Shaping a minibinder for inosine-5'-monophosphate dehydrogenase

The surface covered by this binder belongs to inosine-5'-monophosphate dehydrogenase from Sulfuracidifex. It runs across neighboring helices, where leucines and other nonpolar side chains lie among serines and asparagines, and continues to a valine and a tryptophan at the end of the chain shown. The starting binder was a 64-residue protein with two helices.

Target sequence, possibly a single domain of the enzyme: MIMDVGELIKREPVKVAPDSSIREACVIMKREGVGSLLVESGGNPVGFFTERDVINAIANGISLDEKVSSVMTQGVVTIQADKDVSEAILLMNNEGIRHLVVVDGQGKVIGVISMREAAWALNSMTLDSSVW

Starting binder: MTINEEFRIKKTAYLKTRRAFFSARAKVESSGDPSKDELRELATTRGAYIEANFSFKSFLRSIM

All structures and outcomes here were computed, and none was tested in the lab. Each round altered the best design so far, called the reference, and a change was kept only if it improved on that design.

1. F22Q lowered the binder's predicted affinity. Position 22, in the binder's first helix, had no lasting contact with the target as either phenylalanine or glutamine. Farther away, binder K57 lost its hydrogen bond to the backbone of target N123, but the contacts did not reveal why. The starting design remained the reference.

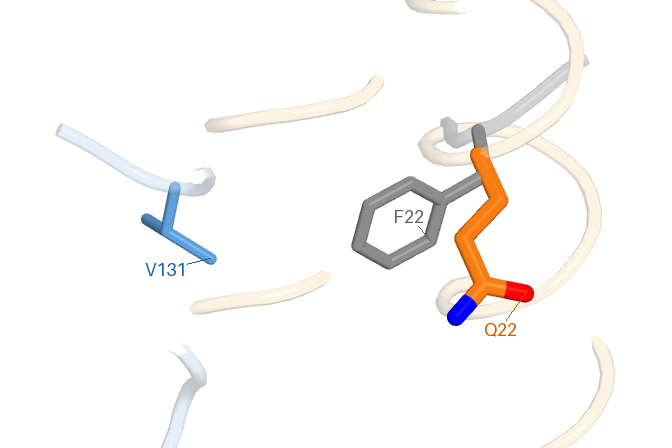
F22Q near target V131, with the old side chain in gray, the new one in orange and the target in blue. Dashes in these pictures mark polar contacts in a single prediction; the discussion ignores those that don't recur across predictions.

2. The N4Y variant performed better than the reference in the prediction and replaced it. The asparagine, early in the first helix, had rested against target L90 and N93 and hydrogen-bonded to N93, N94 and the L90 backbone. Tyrosine only grazed L90, but the whole binder shifted. Binder F7 left target I89 and L122 and met E87, binder R8 left L90, and binder K11 formed salt bridges with target D84 and E87. The benefit probably came from this new seating, which paired a positive charge with an acidic patch.

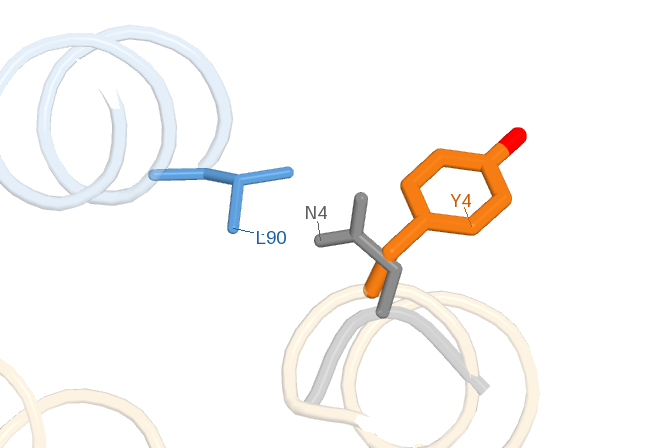
N4Y beside target L90, with the old binder laid onto the new pose.

3. With Y49F, modelled engagement with the target was preserved. Either ring, in the binder's second helix, lay against target L127 and V131, suggesting that these nonpolar neighbors had little use for the tyrosine hydroxyl. The change was not kept.

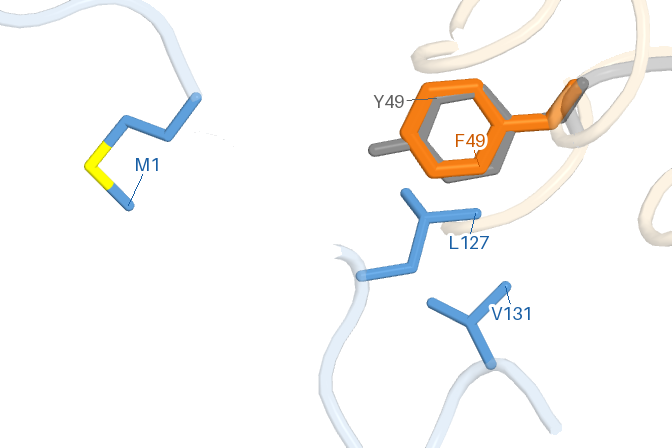
Y49F with target M1, L127 and V131.

4. When the binder carried M64A, its predicted affinity held steady. Its terminal methionine had reached target I89, M115 and A119, whereas alanine met only M115. Binder R8 gained a salt bridge with target E87, so either that offset the loss or the long side chain had added little. Methionine stayed in the reference.

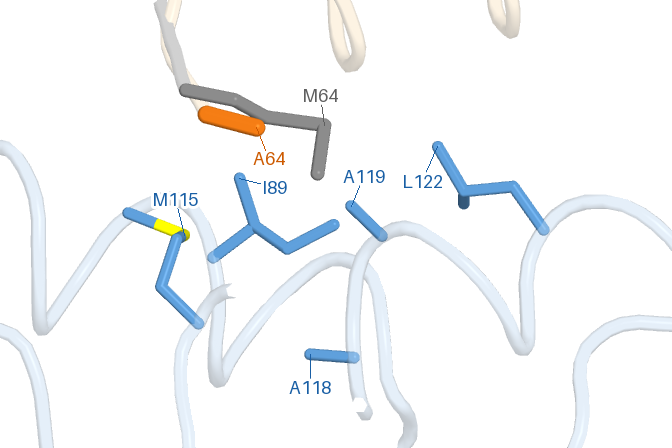
M64A among target I89, M115, A119 and L122.

5. The R18M+F21D variant fared worse than the reference in the model and was dropped. In the first helix, binder R18 had leaned on target M1, which methionine only brushed. Binder F21 had covered target V131, which aspartate let go, and binder R25 and R46 also lost contacts nearby. A charged carboxylate is a poor partner for valine, although the two changes could not be judged separately.

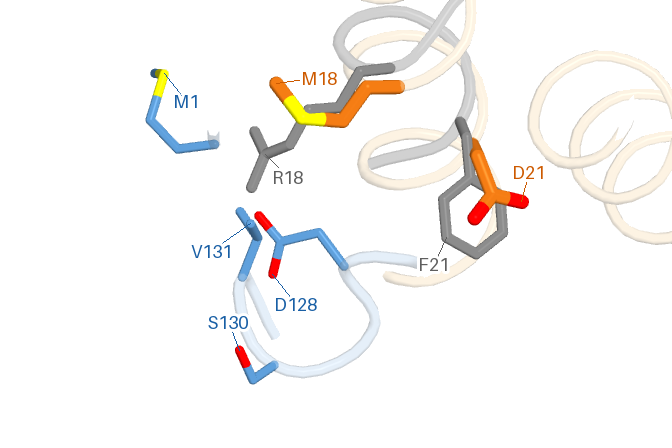
R18M+F21D with target M1, D128, S130 and V131.

6. Once the binder took on R46H, its predicted engagement was severely impaired. Arginine had stretched from the second helix along target V131 and W132 and hydrogen-bonded to the W132 backbone. The shorter histidine scarcely reached V131, while binder Y49 and I50 came away from target L127. Arginine's length seemed to help secure this end of the interface, and it was retained.

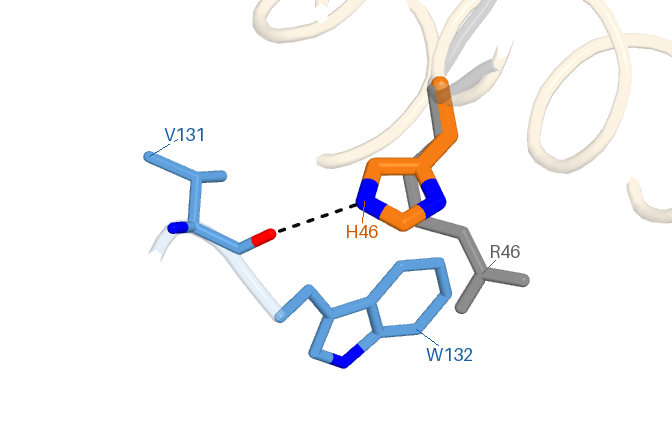
R46H beside target V131 and W132, with the old binder laid onto the new pose.

7. With F21Q+R46N, computed affinity fell steeply, and neither change was kept. Glutamine at binder position 21 still lay against target V131, but asparagine at 46 only skimmed target S130, V131 and W132, without arginine's backbone hydrogen bond. Round 6 made the shortened residue 46 the likelier cause, though losing the ring at 21 may have contributed.

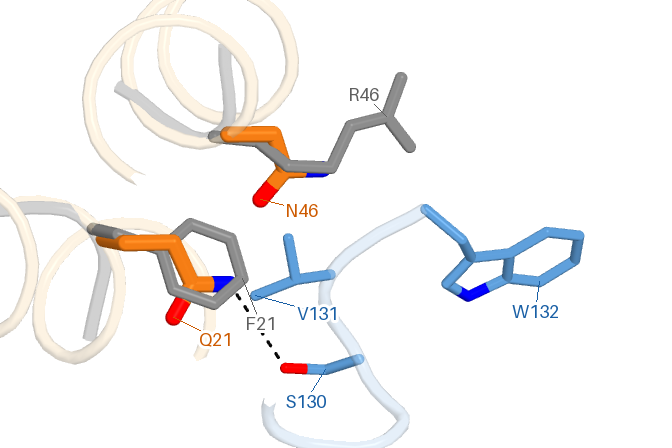
F21Q+R46N with target S130, V131 and W132.

8. The F7V variant was predicted to perform far worse than the reference and was discarded. Binder F7 had spread its ring over target S86, E87 and L90. With valine, the binder could not be placed reliably, so there were no new contacts to interpret. A small, branched side chain plausibly covered too little of the target helix, and valine is also a relatively poor helix former.

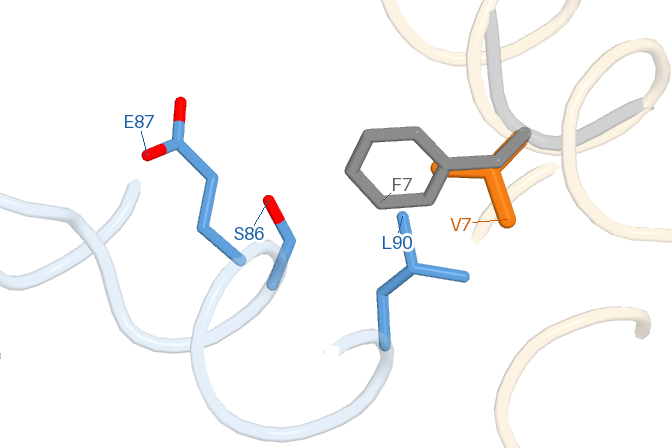
F7V with target S86, E87 and L90, the variant laid onto the earlier design's pose.

9. R61S left the expected engagement about the same, so the reference stood. Binder R61, late in the second helix, had hydrogen-bonded to target N123, while serine made only glancing contact with target L122. That bond appeared to be dispensable.

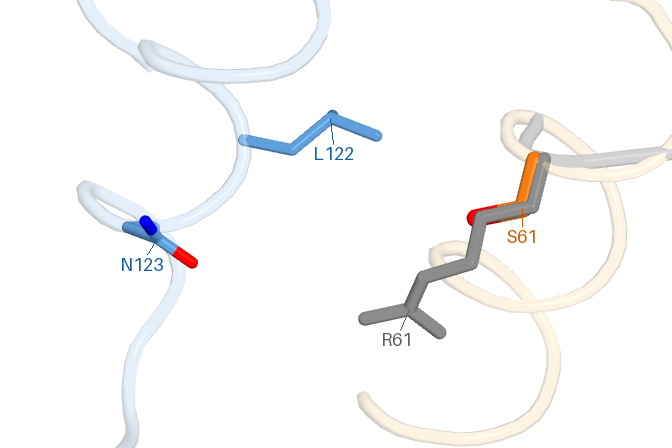
R61S near target L122 and N123.

10. When the binder carried R61E, its predicted affinity rose, making N4Y+R61E the reference. Like serine, glutamate gave up the bond to target N123 and merely brushed L122, so removing arginine did not explain the gain. At the binder's other terminus, Y4 settled against target L90 and N94 and hydrogen-bonded to N94. Those contacts had also appeared in round 3 without benefit. The negative charge may have helped indirectly, but the contacts left the cause open.

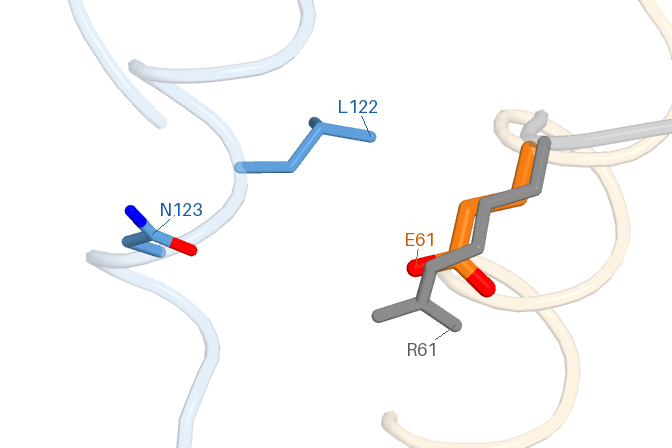
R61E near target L122 and N123.

11. Against the target, F56N+I63T did far worse than the reference in the model and was rejected. In the second helix, binder F56 had contacted target I2, S86 and M125. Binder I63 had nestled against target I89, L90 and N93, with its backbone hydrogen-bonded to N93. The variant had no dependable binding position. Smaller, more polar side chains probably suited this largely greasy surface poorly, though neither change was tried alone.

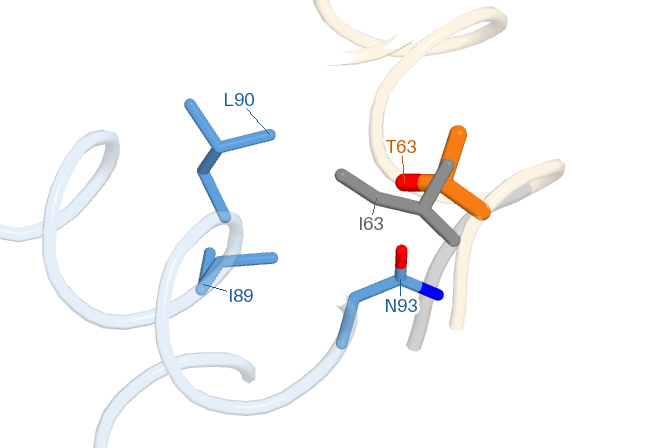
I63T with target I89, L90 and N93, the variant laid onto the earlier design's pose.

12. The reversal Y4N greatly impaired predicted engagement. Asparagine recovered its hydrogen bonds to target N93, N94 and the L90 backbone, and the binder shifted again. Binder F7 returned to target I89 and L122, binder K11 lost its salt bridge with E87, and binder Y14 left target I2. As in round 2, overall placement seemed to matter more than local hydrogen bonds. Tyrosine stayed.

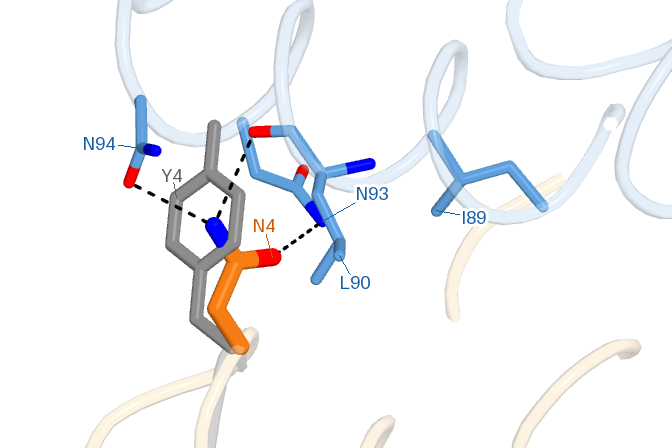
Y4N with target I89, L90, N93 and N94, the old binder laid onto the new pose.

13. With Y49F, now tried alongside the binder's E61, computed affinity held level and the reference was unchanged. The ring again met target L127 and V131. Binder Y4 lost its contact with target N94 at no evident cost, another sign that this interaction was not decisive.

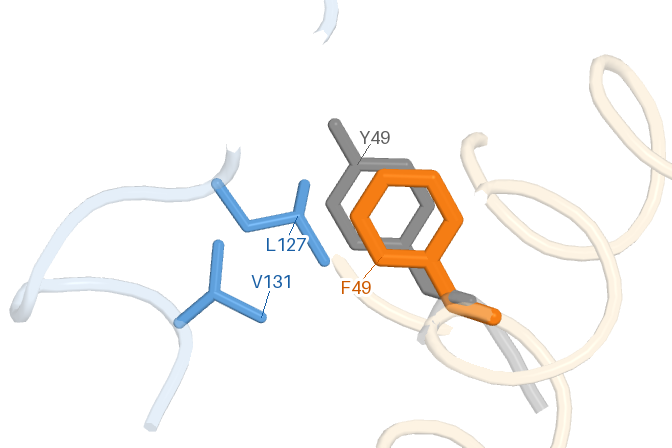
Y49F beside target L127 and V131.

14. The R25T variant came out far below the reference in the prediction and was set aside. From the first helix, binder R25 had hydrogen-bonded to both the backbone and the side chain of target S130. Threonine made no consistent contact, and binder Y14 also slipped off target I2. Although threonine can form hydrogen bonds, it was presumably too short to span this gap.

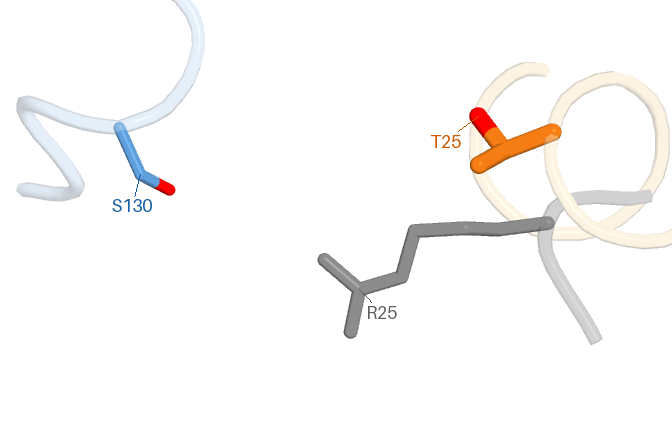
R25T near target S130.

15. When the binder took on R8K, its modelled engagement was badly impaired, so arginine stayed. Binder R8, in the first helix, had no stable target contact in the reference, yet the lysine variant yielded no trustworthy placement. The contacts did not explain this. Arginine had paired with target E87 in round 4, hinting at a role that positive charge alone could not fill.

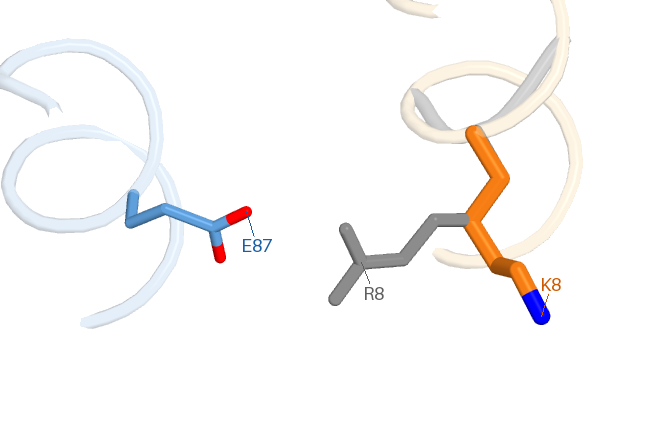
R8K near target E87, with the variant laid onto the earlier design's pose.

16. With K57V+M64A, predicted affinity rose, and both changes entered the reference. Binder K57, in the second helix, had lain against target L122 and M125, and valine kept only M125. Alanine at the binder's end kept target M115 but gave up I89, A119 and L122. Elsewhere, binder K11 gained a hydrogen bond to target S86. A compact nonpolar residue may have suited M125 better than lysine did. M64A alone had been neutral, but in an earlier reference, so the gain could not be firmly assigned to K57V.

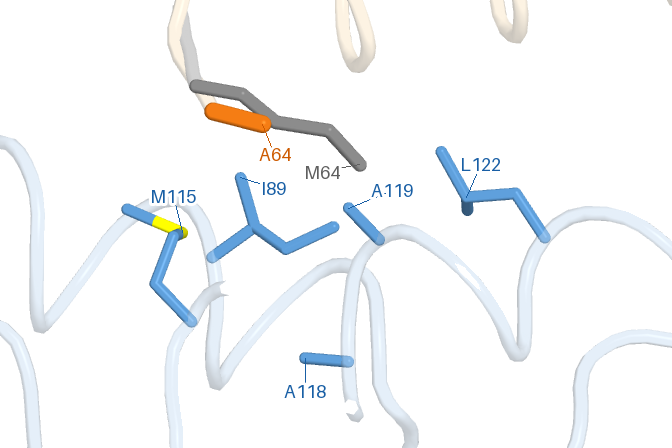
M64A with target I89, M115, A119 and L122.

The best design overall carried N4Y+K57V+R61E+M64A. It was predicted to bind far better than the starting binder, with a confidently modelled interface.

Final binder: MTIYEEFRIKKTAYLKTRRAFFSARAKVESSGDPSKDELRELATTRGAYIEANFSFVSFLESIA

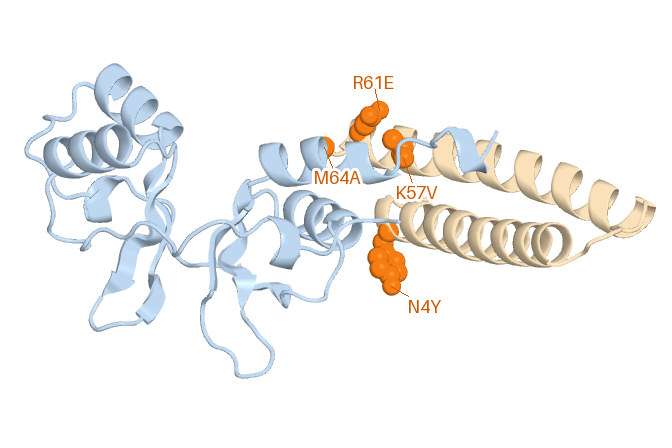
The whole final complex, with the target in pale blue, the binder in pale orange and side chains that differ from the start as orange spheres.

Along the target helix bearing S86 to N93, the predictions favored large side chains and complementary charge. Binder F7 supplied a broad ring, F56, L60 and I63 provided nonpolar cover, and tyrosine at position 4 went with the preferred seating. In the final design, binder K11 paired with target D84 and E87, and binder R8 with E87.

Toward the target's chain end, the predictions favored long arginines at binder positions 25 and 46, able to reach target S130 and the neighboring backbone. Binder F21, Y49 and I50 covered the nonpolar patch of target L127, V131 and W132. Binder position 49 accepted tyrosine or phenylalanine, 61 did best as glutamate, and valine at 57 did well together with alanine at 64.

The changes to avoid, by these predictions, were shortening binder R25 or R46, shrinking F7, swapping R8 for lysine and restoring asparagine at 4. Variants that put polar residues in place of binder F21, F22, or F56 and I63 together also lost ground, so those positions were best left hydrophobic.